# Side-chain replacements in a minibinder against Mycoplasma elongation factor P

The target is translation elongation factor P from Mycoplasma.

Target sequence: MSSDRILEARELRAGQTVLWKGVPHLVLDHSFNKTAMRGGLVKCKLKNLYTKSIVTEELSNQRLEKAILSKREAIFTHREGQNSKFCDTETYEEYSLLSSDYPEITVFLEEGCSLQLVWFEDKLIDFVLPEKVKLTIEELVPVNSEVQKAIFKTGFECLVPLFCKTGEGVWISTSNGKYHSK

Starting binder: SIMREILRRYPGLKRYFVALIVKALRMRMRVREAIDSGDDNPDARRALRALDEFIEELKEALFENR

Computed backbone of the complex, before any changes:
Amino acid sequence: MSSDRILEARELRAGQTVLWKGVPHLVLDHSFNKTAMRGGLVKCKLKNLYTKSIVTEELSNQRLEKAILSKREAIFTHREGQNSKFCDTETYEEYSLLSSDYPEITVFLEEGCSLQLVWFEDKLIDFVLPEKVKLTIEELVPVNSEVQKAIFKTGFECLVPLFCKTGEGVWISTSNGKYHSK
Amino acid sequence: SIMREILRRYPGLKRYFVALIVKALRMRMRVREAIDSGDDNPDARRALRALDEFIEELKEALFENR
């Protein structure tokens, strides 16, 4: 454990990742409050990166190790039963996740979509989608005179302009789930 | 399929076939993007069909239980 990877609790800032009880956590919020008994109270809102749960912890005079995360480029290859399958584009190692565990990610994936896999050591902990993805329209359902509902091959649904046609690819913003462009 | 037979006989080649499907998927995306951006012509459509067939053969050899 290197000294350049150790942080005092009062030095924590939102956006840093630290080890807490052996598990990587994202610092969401930080406050320092001077109290009489111990010279200061550091309260941090921490997101457990394994479970995604959020807790508030008191870290008065503790020292914490930084959690070093890595991002690796991957491509979505196919669905296999209830799993979504990915391949690291540098090592060609294959990875799997249960699609129902990550519906906010897997509905944006068509074969060949690039994304980043986020790792802590050898454990996959997160995904980073591109800002927009191209999805193929499988079905269009009338709504009104201005828009229609698209159902995509992935199962995702959103409103699209009336000029869109079945079989066409359209760009969808991954941050809000809305039609971006044709 | 011939690719499935090759992998059965030479299982150490699996890594290379995985690399092929990754490259084929990327190439298919580029062809589809070109078609969508206005380069929609018979040659592009033939290339897309050939890539689709190649990708399905690779999937059958690599991933499907038979």

All structures and binding effects here are model predictions, and experiments might show otherwise.

## Leucine 25 to tyrosine, aspartate 36 to serine

Changing binder leucine 25 to tyrosine and aspartate 36 to serine leaves predicted binding about the same. Tyr25 adds hydrogen bonds to target Glu111 and the Thr77 backbone, but salt bridges disappear between binder position 36 and target Lys134, and between binder Arg28 and Glu111. Gains and losses may cancel. The starting design remains the incumbent, the best so far.

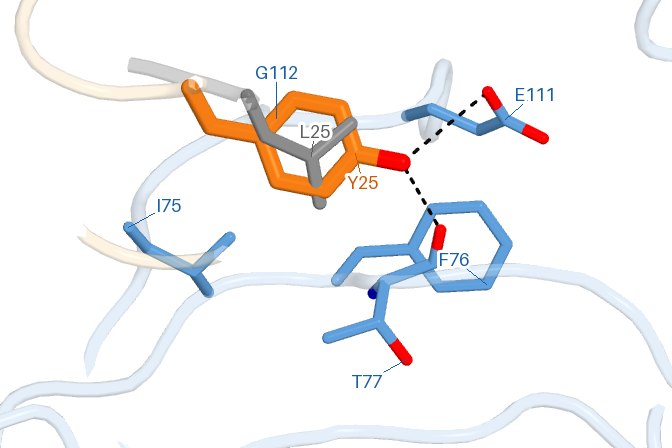
Leucine 25 (gray) to tyrosine (orange), with target Ile75, Thr77, Glu111 and Gly112 in blue. These views use one predicted model apiece and draw its polar contacts as dashes; the discussion ignores those that don't recur across predictions.

## Methionine 29 to tyrosine, aspartate 43 to phenylalanine

With binder methionine 29 changed to tyrosine and aspartate 43 to phenylalanine, the predicted verdict is worse binding. Met29 rests against target Gly112 and Cys113, while Asp43 has no regular partner. The candidate cannot be placed reliably, so contacts do not show which replacement is responsible.

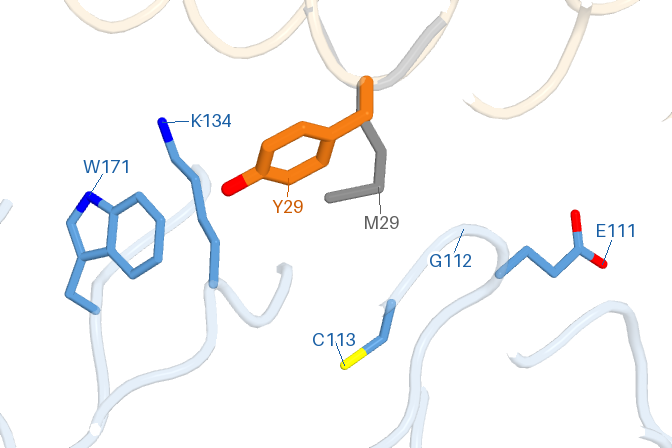
Methionine 29 to tyrosine, overlaid on the incumbent's pose near target Gly112 and Cys113.

## Isoleucine 21 to leucine

For the binder carrying isoleucine 21 to leucine, modelled association is on par with the incumbent. Ile21 makes no lasting contact, and Leu21 only grazes target Thr77. Binder Glu33 meets target Trp171 while binder Val18 leaves target Tyr92, with no evident net benefit. The incumbent stays.

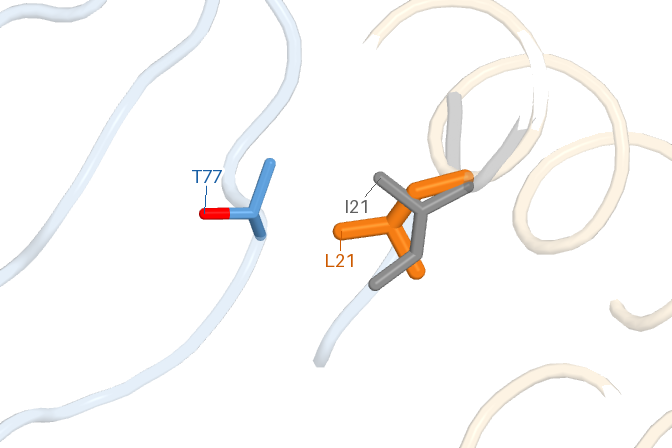
Isoleucine 21 to leucine, beside target Thr77.

## Lysine 14 to methionine

Changing binder lysine 14 to methionine makes predicted binding weaker. Lys14 only brushes target Glu94, yet its positive charge may attract that carboxylate in a way neutral methionine cannot. The candidate yields no dependable structure to confirm this.

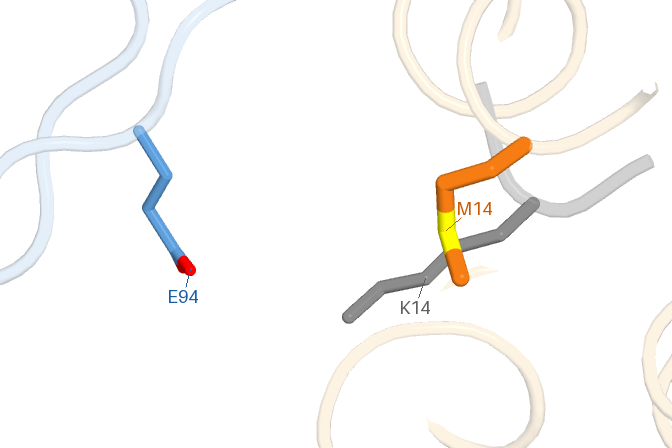
Lysine 14 to methionine, beside target Glu94.

## Arginine 15 to lysine

The computed verdict on arginine 15 to lysine in the binder is steady binding. Arg15 donates a hydrogen bond to the backbone of target Thr91, whereas Lys15 finds no consistent partner. That bond appears to contribute little, and the incumbent stands.

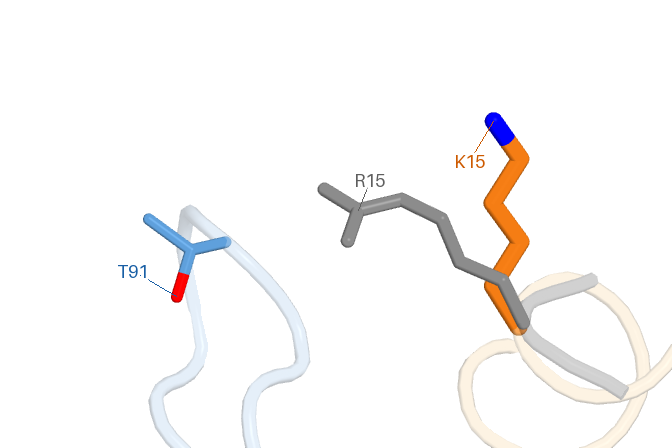
Arginine 15 to lysine, beside target Thr91.

## Lysine 14 to arginine

For the binder carrying lysine 14 to arginine, predicted association is strongly favored over the incumbent. A glancing contact with target Glu94 becomes a salt bridge. Both side chains are positive, so the advantage probably comes from arginine's longer reach and its flat guanidinium group, which pairs well with a carboxylate. This candidate becomes the incumbent.

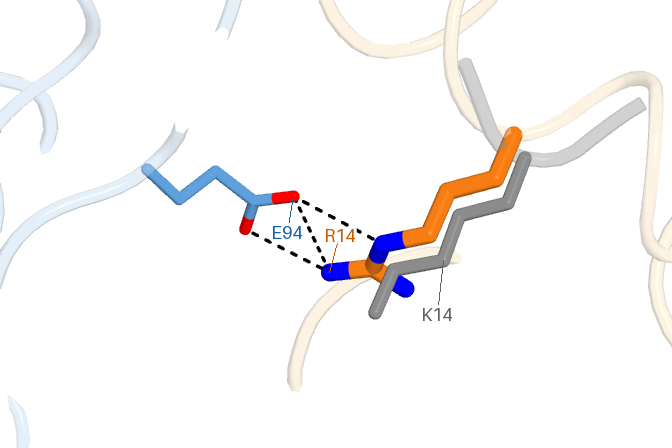
Lysine 14 to arginine, beside target Glu94.

## Aspartate 36 to lysine, lysine 59 to histidine

Changing binder aspartate 36 to lysine and lysine 59 to histidine makes predicted binding far weaker. In the incumbent, Asp36 pairs with target Lys134 and Lys59 with target Glu111. The candidate has no trustworthy placement. Repulsion from Lys134 and the substitution of a shorter, mostly neutral histidine could both contribute.

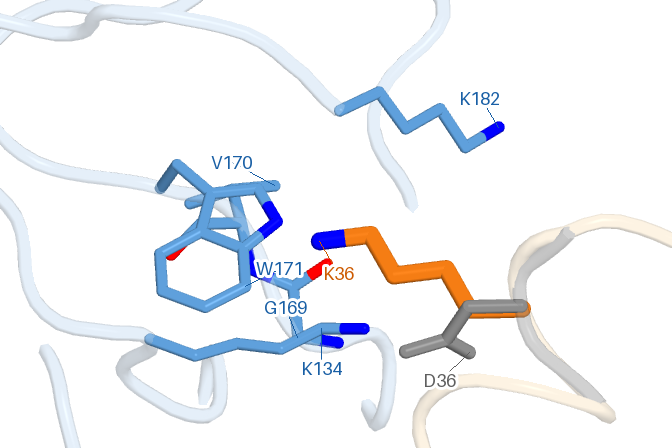
Aspartate 36 to lysine, overlaid on the incumbent's pose near target Lys134, Trp171 and Lys182.

## Isoleucine 21 to leucine, alanine 44 to asparagine

With binder isoleucine 21 changed to leucine and alanine 44 to asparagine, the predicted verdict is improved binding. Leu21 now settles against target Thr77, while position 44 has no stable target contact before or after. The added packing may help, but Leu21 alone was neutral before Arg14 was present, so neither replacement can claim the credit. Both are carried forward.

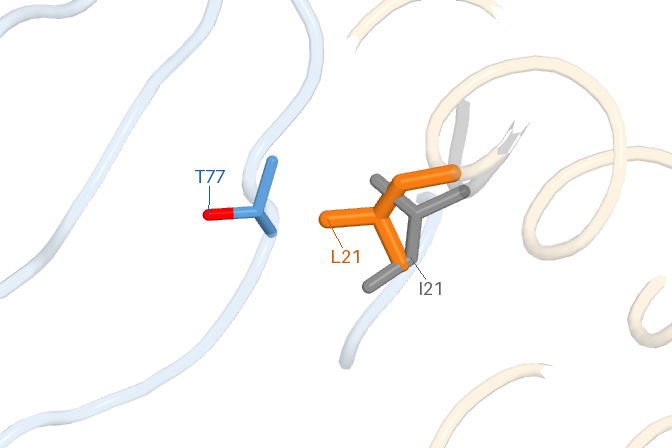
Isoleucine 21 to leucine, with target Thr77.

## Phenylalanine 63 to threonine

For the binder carrying phenylalanine 63 to threonine, computed association is favored over the incumbent. This position in the third helix exchanges packing against target His78 for packing against Glu80. A small polar side chain may suit that acidic neighbor better than an aromatic ring does. Although binder Arg26 and Asp36 lose their packing against target Thr89 and Lys134, respectively, Thr63 joins the incumbent.

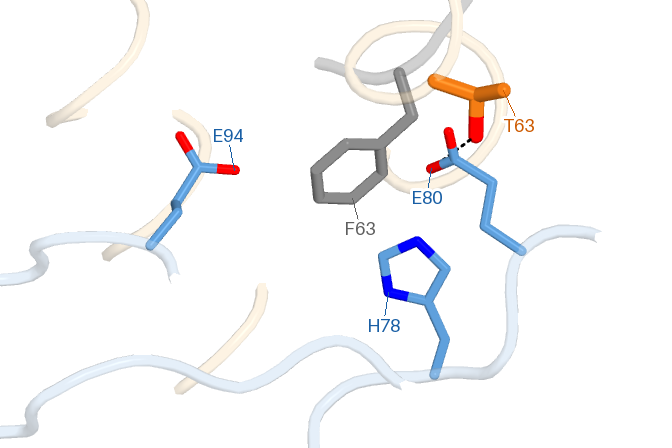
Phenylalanine 63 to threonine, with target His78, Glu80 and Glu94.

## Arginine 14 to glutamine

Changing binder arginine 14 to glutamine makes predicted binding weaker. Glutamine still reaches target Glu94, but a hydrogen bond takes the place of the salt bridge. A neutral donor apparently recovers only part of what the charged group supplies.

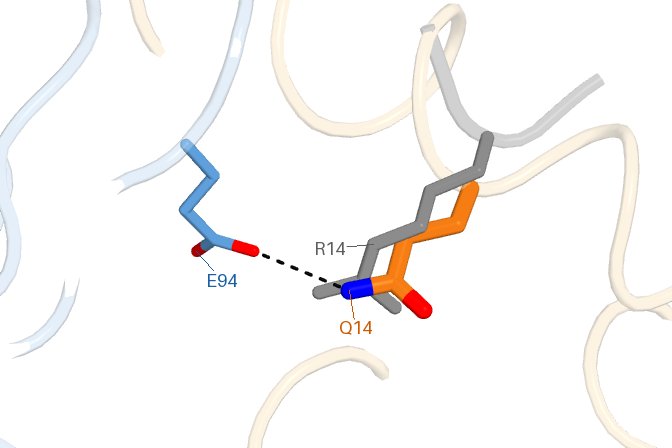
Arginine 14 to glutamine, beside target Glu94.

## Lysine 59 to asparagine

The modelled verdict on lysine 59 to asparagine in the binder is much worse binding. Lys59 lies against target His78 and Glu111 and forms a salt bridge with the latter. The shorter, uncharged asparagine keeps only His78, suggesting that reaching Glu111 is this position's main contribution.

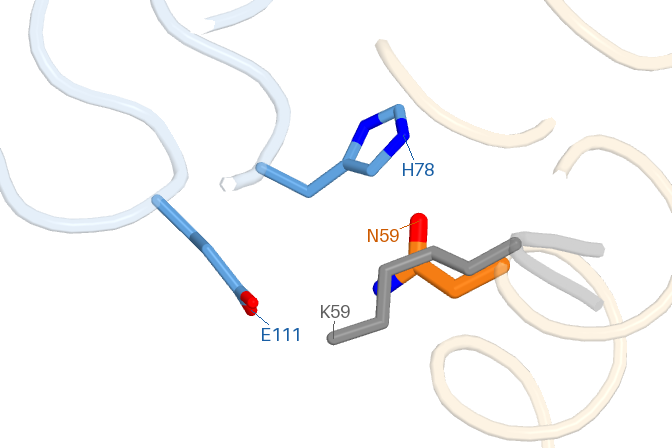
Lysine 59 to asparagine, with target His78 and Glu111.

## Leucine 25 to methionine, aspartate 36 to asparagine

For the binder carrying leucine 25 to methionine and aspartate 36 to asparagine, predicted association is disfavored relative to the incumbent. Met25 retains leucine's contacts with target Thr77, Glu111 and Gly112. Asn36 gives up the bridge to target Lys134, which binder Glu33 takes over, and binder Val22 loses touch with target Cys87. The cost could lie in either replacement.

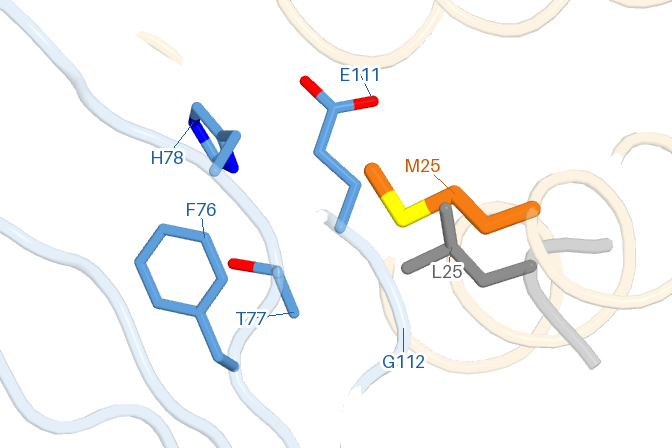
Leucine 25 to methionine, with target Thr77, Glu111 and Gly112.

## Valine 22 to serine, arginine 28 to aspartate

Changing binder valine 22 to serine and arginine 28 to aspartate makes computed binding far weaker. Val22 nestles among target Ile75, Cys87 and Tyr92, of which the small, polar serine keeps only Cys87. Asp28 forfeits the salt bridge to target Glu111. Lost hydrophobic packing and lost charge pairing are both plausible causes, and this candidate cannot separate them.

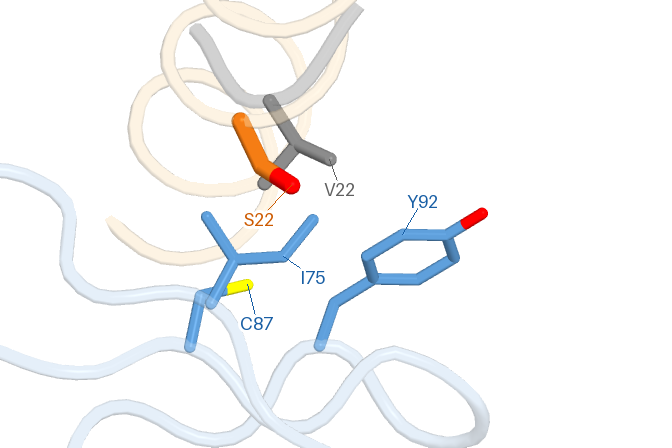
Valine 22 to serine, with target Ile75, Cys87 and Tyr92.

## Leucine 25 to threonine

The predicted verdict on leucine 25 to threonine in the binder is much worse binding. Leucine spans target Thr77, Glu111 and Gly112, while threonine reaches only Glu111. Threonine is probably too short to cover this surface, and its branching near the backbone is also less suited to a helix.

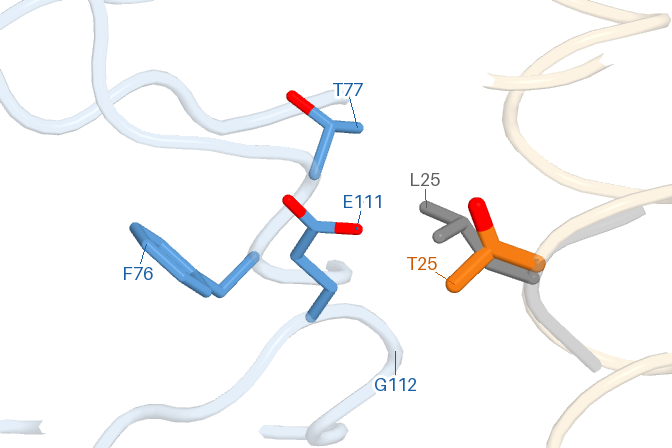
Leucine 25 to threonine, with target Thr77, Glu111 and Gly112.

## Valine 18 to isoleucine

For the binder carrying valine 18 to isoleucine, expected association roughly matches the incumbent. Both side chains lean on target Cys87 and Glu94. The extra carbon finds no new partner, and valine stays.

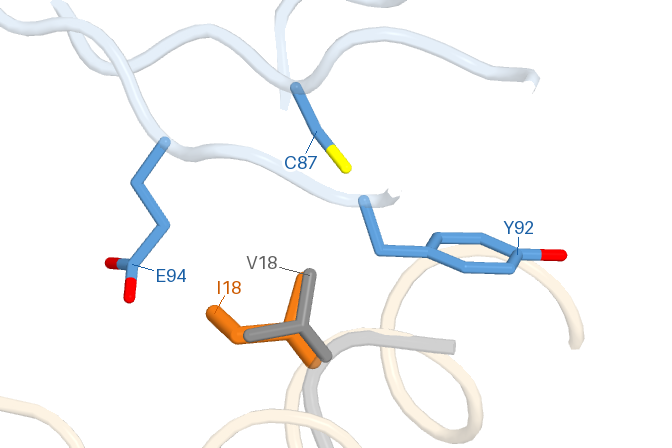
Valine 18 to isoleucine, with target Cys87, Tyr92 and Glu94.

## Arginine 14 to threonine

Changing binder arginine 14 to threonine makes predicted binding far weaker. The candidate's bound geometry is uncertain, but threonine has neither arginine's charge nor glutamine's length, so it is unlikely to engage target Glu94 as they do.

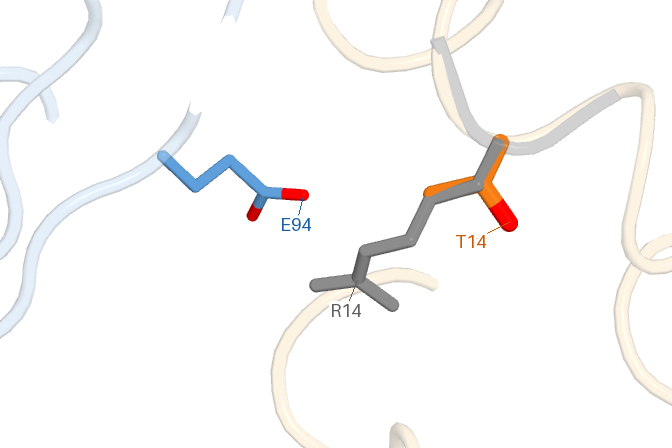
Arginine 14 to threonine, overlaid on the incumbent's pose beside target Glu94.

## Leucine 20 to methionine

The computed verdict on leucine 20 to methionine in the binder is steady binding. Neither side chain keeps contact with the target, which probably explains the indifference. Leucine is retained.

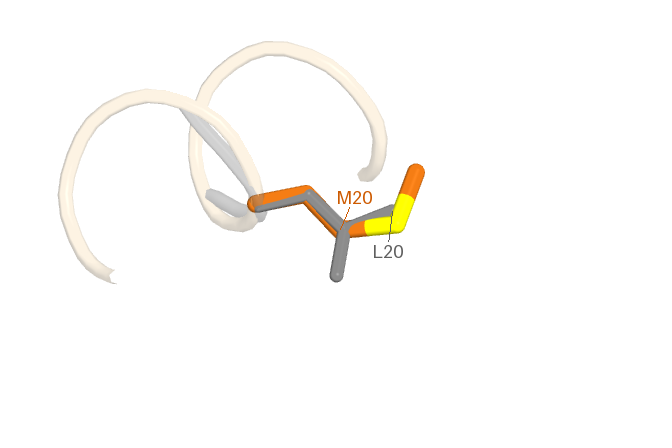
Leucine 20 to methionine, with no target residue near enough to draw.

## What the predictions favor

The best design overall is: SIMREILRRYPGLRRYFVALLVKALRMRMRVREAIDSGDDNPDNRRALRALDEFIEELKEALTENR

It carries lysine 14 to arginine, isoleucine 21 to leucine, alanine 44 to asparagine and phenylalanine 63 to threonine. Its predicted binding is far better than that of the starting design, and its interface is modelled with confidence.

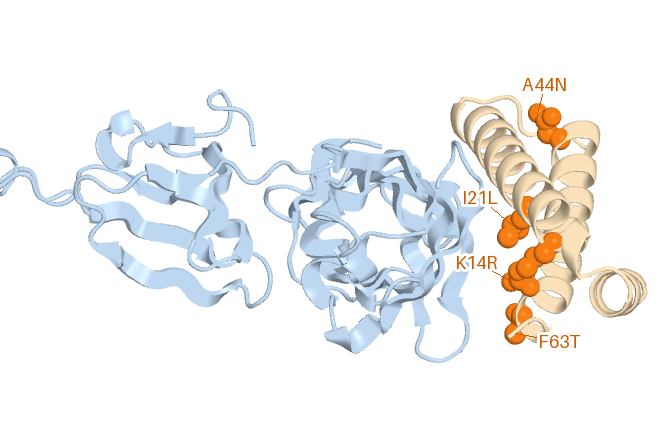
The final complex, with the target pale blue, the binder pale orange and side chains that differ from the start as orange spheres.

The predictions favor long, positive side chains facing the target's glutamates. The clearest cases are binder Arg14 against target Glu94 and binder Lys59 against target Glu111. Binder Arg28 and Asp36 also form salt bridges, to target Glu111 and Lys134 respectively, though neither is tested alone.

Along the binder's second helix, they favor hydrophobic packing: valine or isoleucine at 18, Val22 against target Ile75, Cys87 and Tyr92, and a side chain at 25 large enough to span target Thr77 to Gly112, as leucine does. Threonine is preferred to phenylalanine at binder position 63, while Leu21 and Asn44 are supported only as a pair. Binder positions 15 and 20 tolerate conservative replacements.

The changes to avoid in the binder are neutral residues at 14 or 59, a short polar residue at 25, and serine at 22 combined with charge reversal at 28.